A minibinder against S-adenosylmethionine tRNA ribosyltransferase

The target is a Rhodospirillales protein annotated as an S-adenosylmethionine tRNA ribosyltransferase, possibly a single domain of it. Its site is assembled from helices, loops and a strand, and mixes charged side chains, mostly basic, with small nonpolar patches.

Target sequence: MTSDPAEKAILSQLAAAGAHKSICPTEAARALAGNPPGDKWRASLSPIRLAAQRLAKAGRIEILRKGKPVALEDARGVIRLRLPISE

The starting binder is a helical protein of 91 residues: NPEVFGFIRDSYREVRRLHIRGMALKDVDKRRAAETAEELIRVSDRAISRIRDLMDKYAESDALSPILLGHLEWVKDKKAYAQVILREARA

In silico complex, binder last:
Amino acid sequence: MTSDPAEKAILSQLAAAGAHKSICPTEAARALAGNPPGDKWRASLSPIRLAAQRLAKAGRIEILRKGKPVALEDARGVIRLRLPISE
Amino acid sequence: NPEVFGFIRDSYREVRRLHIRGMALKDVDKRRAAETAEELIRVSDRAISRIRDLMDKYAESDALSPILLGHLEWVKDKKAYAQVILREARA
């Protein structure tokens, strides 16, 4: 679980973005795919979305819609990922 | 929104210029292609940071969020091409 490449890609991209910053899931998908040019990274979107759900359920990230944390059932449309913050 | 569209216009012009130059040089002058690719990577990283900030600032906008995401994806694609150019120039 902690060795899952998709979860690692999300957490690594969040660490690189910095505290209190959010990323798009596409950024983690590109990283998981090895940052290829073109569209080959799109195959990584499904694993990334599933990994984001697992990390959010575990409390390790937040899924944001329009800047606000949302439950997994409400994670539709354009979403962002962020490390949890106390405020 | 002049902040977002002004930034995207300027960012697009700069990244496009470097990308076109890098692609033109890659089979002709490896040293200059590598220099151009390195600059494109630096410019792309600054743009990506700015786009993330703008997406946070305008997170509630249904109109601006997809536009910013589109530019983010385009810049990251050009950065990916720059990384290939750099790798091949050093091979």

All structures and binding outcomes here come from computation, and none has been measured. Each design is made from the best one so far, called the working design, and compared with it.

Arg52Gln alters a residue in the binder's second helix that rests against target Ala17 and forms a salt bridge with Glu27. The predicted affinity falls far below that of the working design. No reliable pose emerges, probably because glutamine is shorter and lacks the charge that pairs with Glu27.

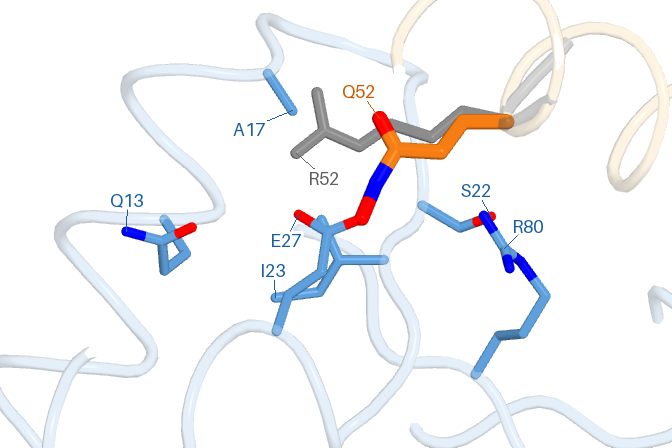
Arg52Gln near target Ala17 and Glu27, with the old side chain gray, the new one orange and target residues blue. In every panel, a dashed line is a polar contact in that particular model; the text follows the consensus of the predictions, so the two can differ.

The Asp53Tyr variant changes the neighboring binder residue, which pairs with target Lys21. It is predicted to be much the weaker binder. Its placement is uncertain, but a bulky neutral ring is presumably a poor substitute for a carboxylate opposite lysine.

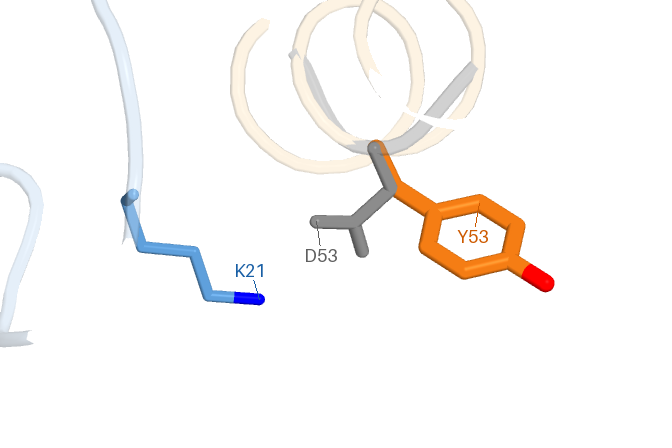
Asp53Tyr near target Lys21, with the variant laid onto the working design's pose.

Asp77Gly removes a side chain in the binder's third helix that hydrogen bonds to the backbone of target Gly38. The result is a far looser binder in the model, with no well-defined complex. Glycine cannot supply that bond and also tends to destabilize helices, so either effect may contribute.

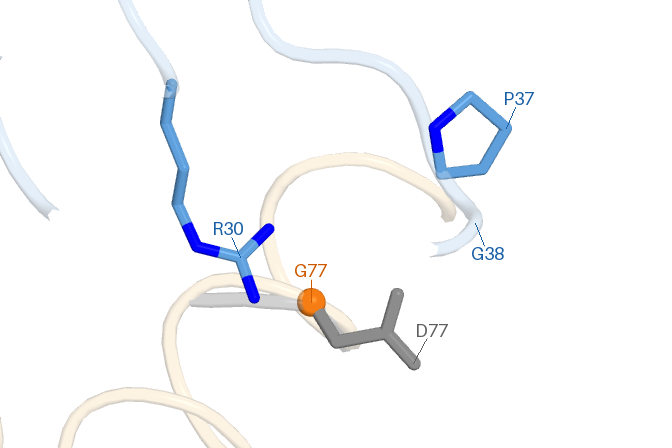
Asp77Gly near target Pro37 and Gly38.

Ala59Trp enlarges a residue in the binder loop between the second and third helices, where alanine lies against target Lys66. The variant is predicted to bind more weakly. It has no dependable pose, and the large indole may be hard to accommodate beside the target's loop.

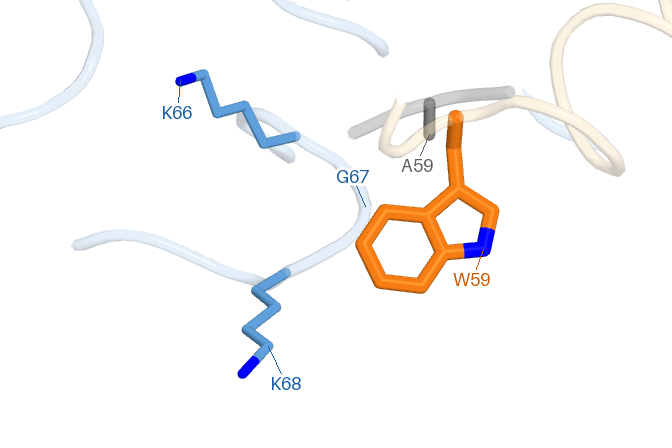
Ala59Trp near target Lys66, Gly67 and Lys68.

Ala80Ser adds a hydroxyl to a third-helix residue that packs against target Pro37. Computed binding appears unaffected, and the mutation is not kept. Serine retains that contact and hydrogen bonds to the backbone of target Asn35, while binder Glu60 loses touch with target Lys66. The added bond may only repay the cost of taking the hydroxyl out of water.

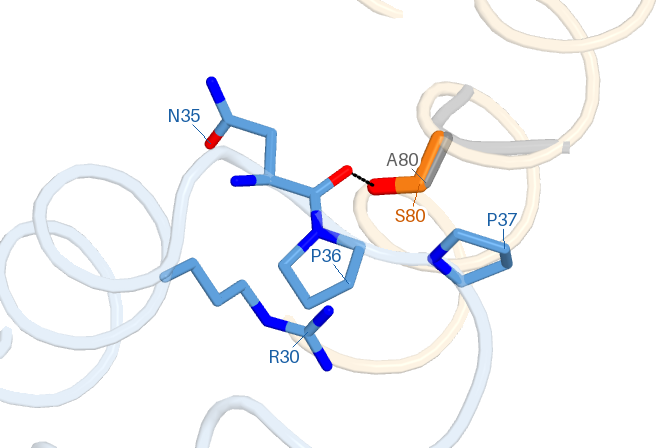
Ala80Ser near target Asn35, Pro36 and Pro37.

Asp62Gln neutralizes a residue at the start of the binder's third helix that forms a salt bridge with target Lys66. The complex shows severely impaired predicted binding. No convincing arrangement is found, which suggests that a longer, neutral amide cannot replace the charge pair.

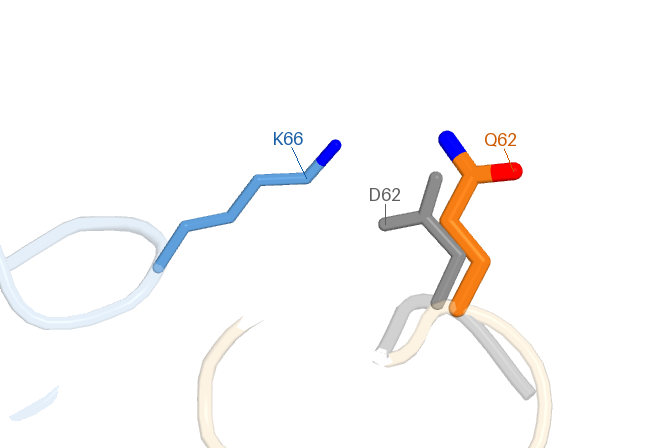
Asp62Gln near target Lys66, with the variant laid onto the working design's pose.

Glu73Asp shortens an acidic residue in the binder's third helix that has a backbone hydrogen bond with target Arg30. Its predicted affinity exceeds that of the working design, which it replaces. Aspartate keeps that bond and adds one to target Thr26, although binder Glu60 no longer touches target Lys66. The shorter side chain plausibly holds the carboxylate at a better distance, with less flexibility to lose.

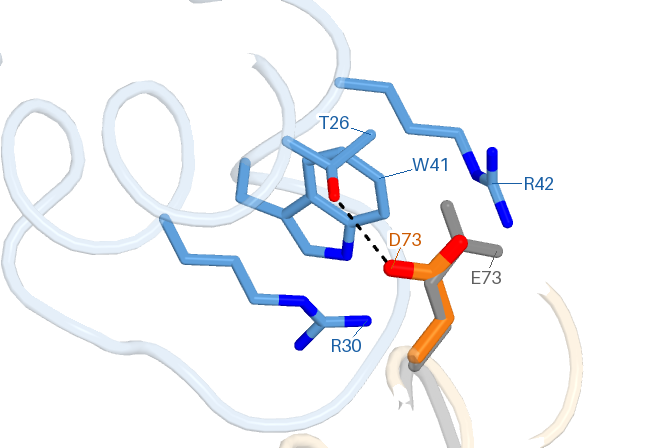
Glu73Asp near target Thr26, Arg30, Trp41 and Arg42.

The Asp53Met variant returns to the binder's partner for target Lys21. It is expected to be the weaker binder by a wide margin. Again the pose is unresolved. Since flexible methionine and rigid tyrosine fare alike, the missing negative charge is the likeliest common cause.

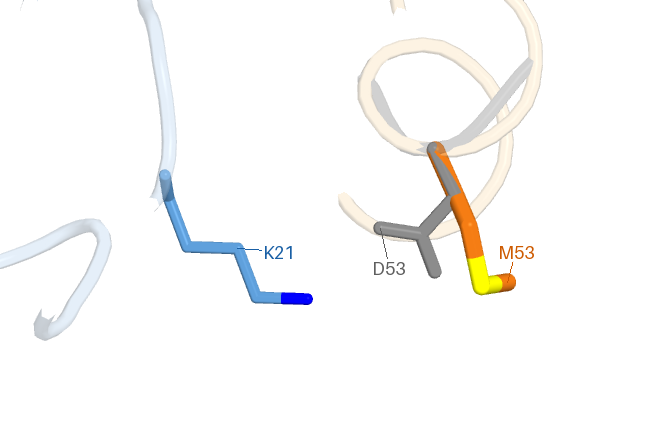
Asp53Met near target Lys21, with the variant laid onto the working design's pose.

Pro66Gln replaces a proline early in the binder's third helix that has no persistent contact with the target. The resulting binder is predicted to be far tighter and becomes the working design. Glutamine packs against target Val78, and binder Asp62 gains a salt bridge with target Arg65. Removing proline also restores a backbone amide hydrogen, which may let this end of the helix settle more favorably.

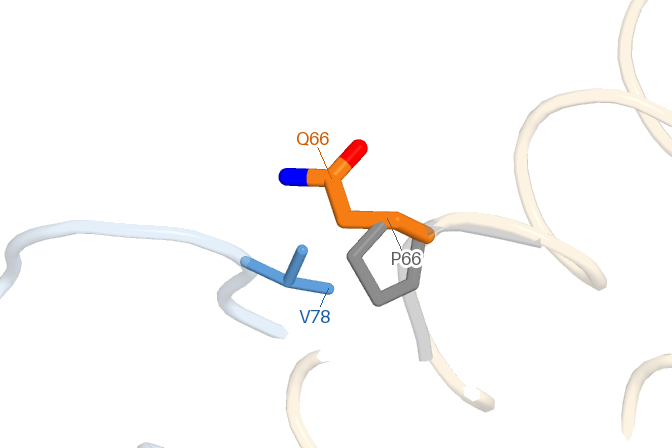
Pro66Gln near target Val78.

Met23Lys introduces a charge in the binder's first helix, where methionine has no lasting contact with the target. Variant and working design are predicted to bind about equally, and methionine stays. Lysine makes no contact either, as befits a position away from the interface.

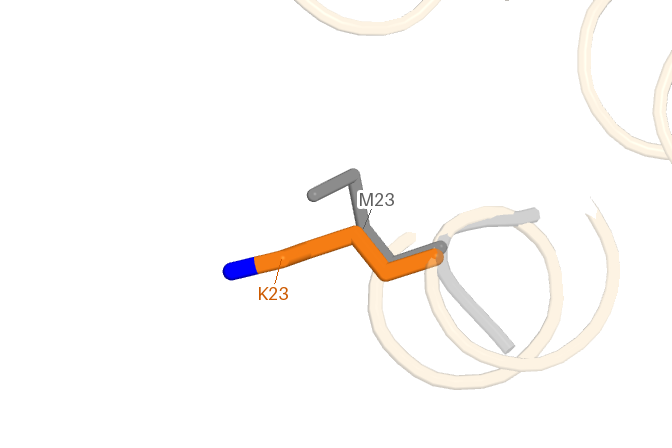
Met23Lys, with no target residue close enough to be drawn.

Met55Asp changes a second-helix binder residue that packs against target Cys24 and Arg80. Modelled binding appears greatly diminished, with no trustworthy pose. An acid might seem suited to arginine, but binder Asp56 already pairs with Arg80. The position more likely needs methionine's long nonpolar surface.

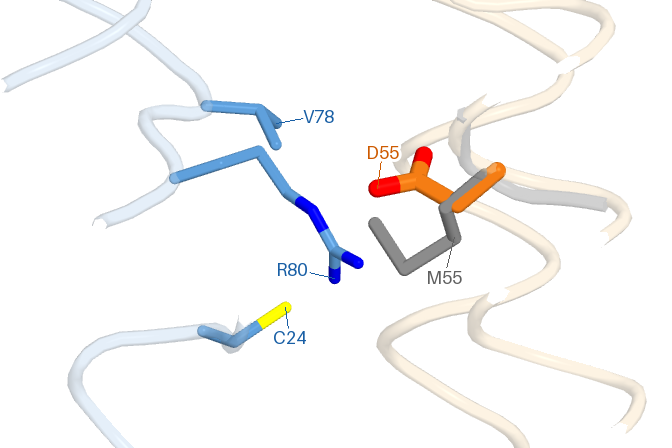
Met55Asp near target Cys24, Val78 and Arg80, with the variant laid onto the working design's pose.

Lys76Tyr replaces a third-helix binder residue that lies against target Glu27 and Arg30 and forms a salt bridge with the glutamate. The complex shows improved predicted binding, and the mutation is carried forward. Tyrosine packs against both residues and hydrogen bonds to Glu27. Its ring probably offers a broader surface while removing a positive charge from beside Arg30.

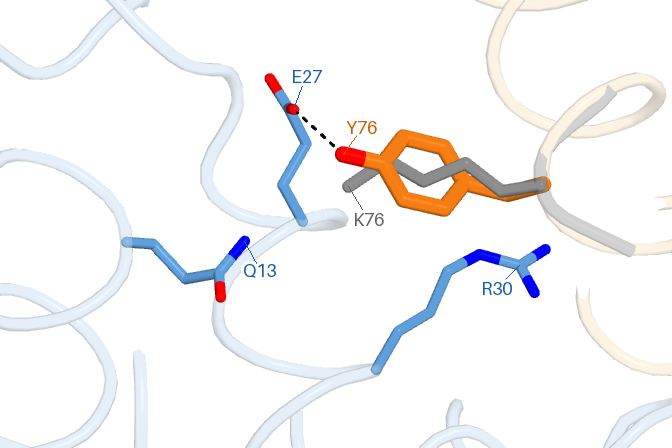
Lys76Tyr near target Gln13, Glu27 and Arg30.

Ala59Glu puts an acid at the binder loop position that touches target Lys66. The computed affinity roughly equals that of the working design, so alanine remains. Glutamate contacts Lys66 and Gly67 but forms no salt bridge. Unlike tryptophan, this flexible side chain may fit by turning toward solvent.

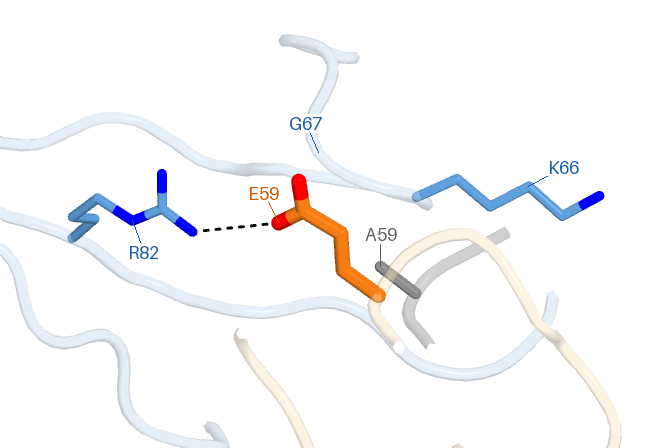
Ala59Glu near target Lys66, Gly67 and Arg82.

The Gln83Ser variant shortens a third-helix binder residue that only grazes target Asn35. It is predicted to be neither stronger nor weaker and is set aside. Serine makes no regular contact, suggesting that the original one contributes little.

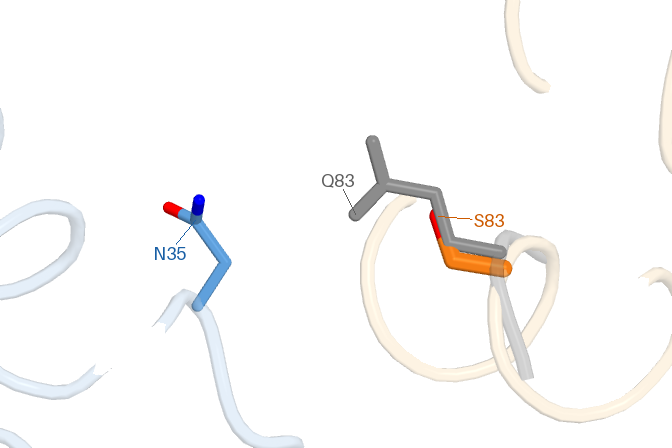
Gln83Ser near target Asn35.

Val84Thr exchanges a methyl group for a hydroxyl where the binder packs against target Pro37. The result is about as tight a binder in the model, and valine is retained. Threonine only brushes the proline, so close packing here seems dispensable.

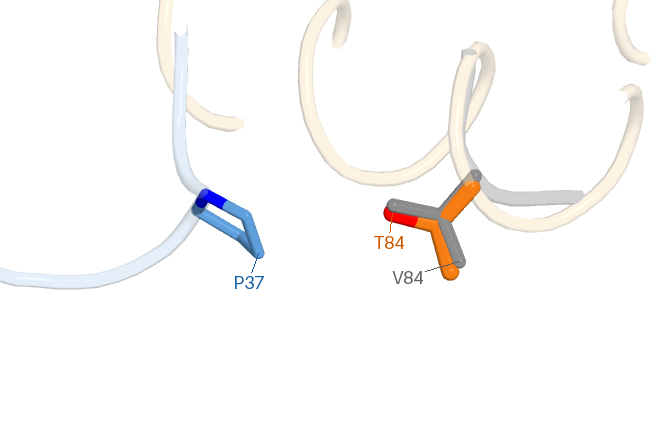
Val84Thr near target Pro37.

Gln66Ile places a branched hydrocarbon where the binder's glutamine meets target Val78. The two are predicted to bind about the same, and glutamine stays. Isoleucine makes only glancing contact with Val78. The earlier gain at this position may therefore owe more to removing proline than to glutamine's own packing.

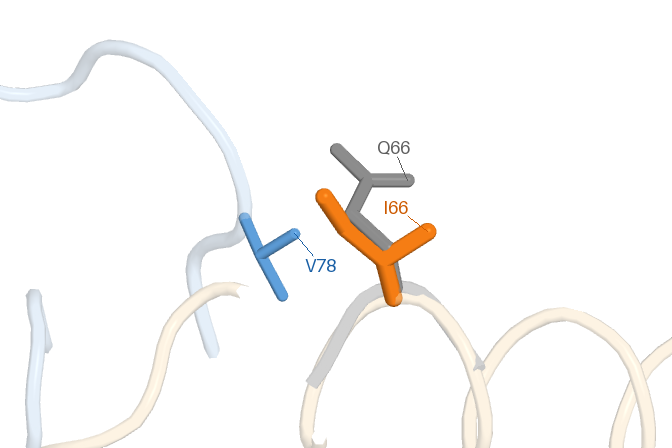
Gln66Ile near target Val78.

The best design overall is Pro66Gln/Glu73Asp/Lys76Tyr, with this sequence: NPEVFGFIRDSYREVRRLHIRGMALKDVDKRRAAETAEELIRVSDRAISRIRDLMDKYAESDALSQILLGHLDWVYDKKAYAQVILREARA

Its predicted binding is far stronger than that of the starting binder, and its interface is modelled with confidence. In this complex, binder Ser65 also touches target Val78, while binder Asp73 forms salt bridges with target Arg30 and Arg42 and packs against Trp41. These contacts cannot be assigned to any single mutation.

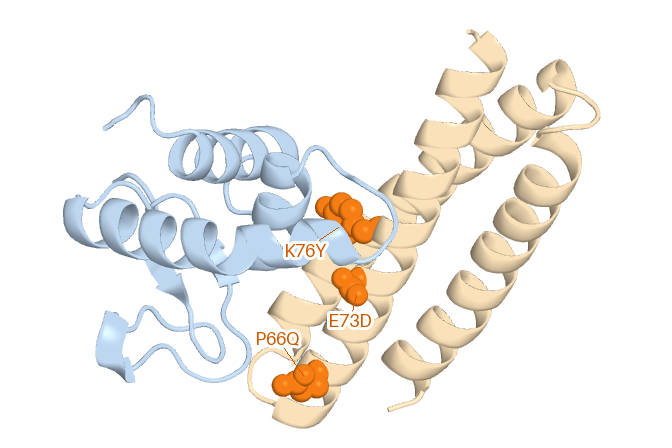
The final complex, with the target pale blue, the binder pale orange and side chains that differ from the start shown as orange spheres.

For this target, the predictions favor charge pairs arranged around a nonpolar patch. Binder Arg52 faces target Glu27, Asp53 faces Lys21, and Asp62 faces Arg65 and Lys66, while binder Asp77 bonds to the target backbone at Gly38. Binder Met55 covers target Cys24 together with Leu69 and Leu72, although those leucines, like Asp56, are untested. The favored third helix has glutamine or isoleucine at 66, a short acid at 73 and tyrosine at 76. Binder positions 23, 80, 83 and 84 tolerate the substitutions tried. The predictions argue against neutral replacements at binder positions 52, 53 and 62, an acid at 55, tryptophan at 59, proline at 66 and glycine at 77.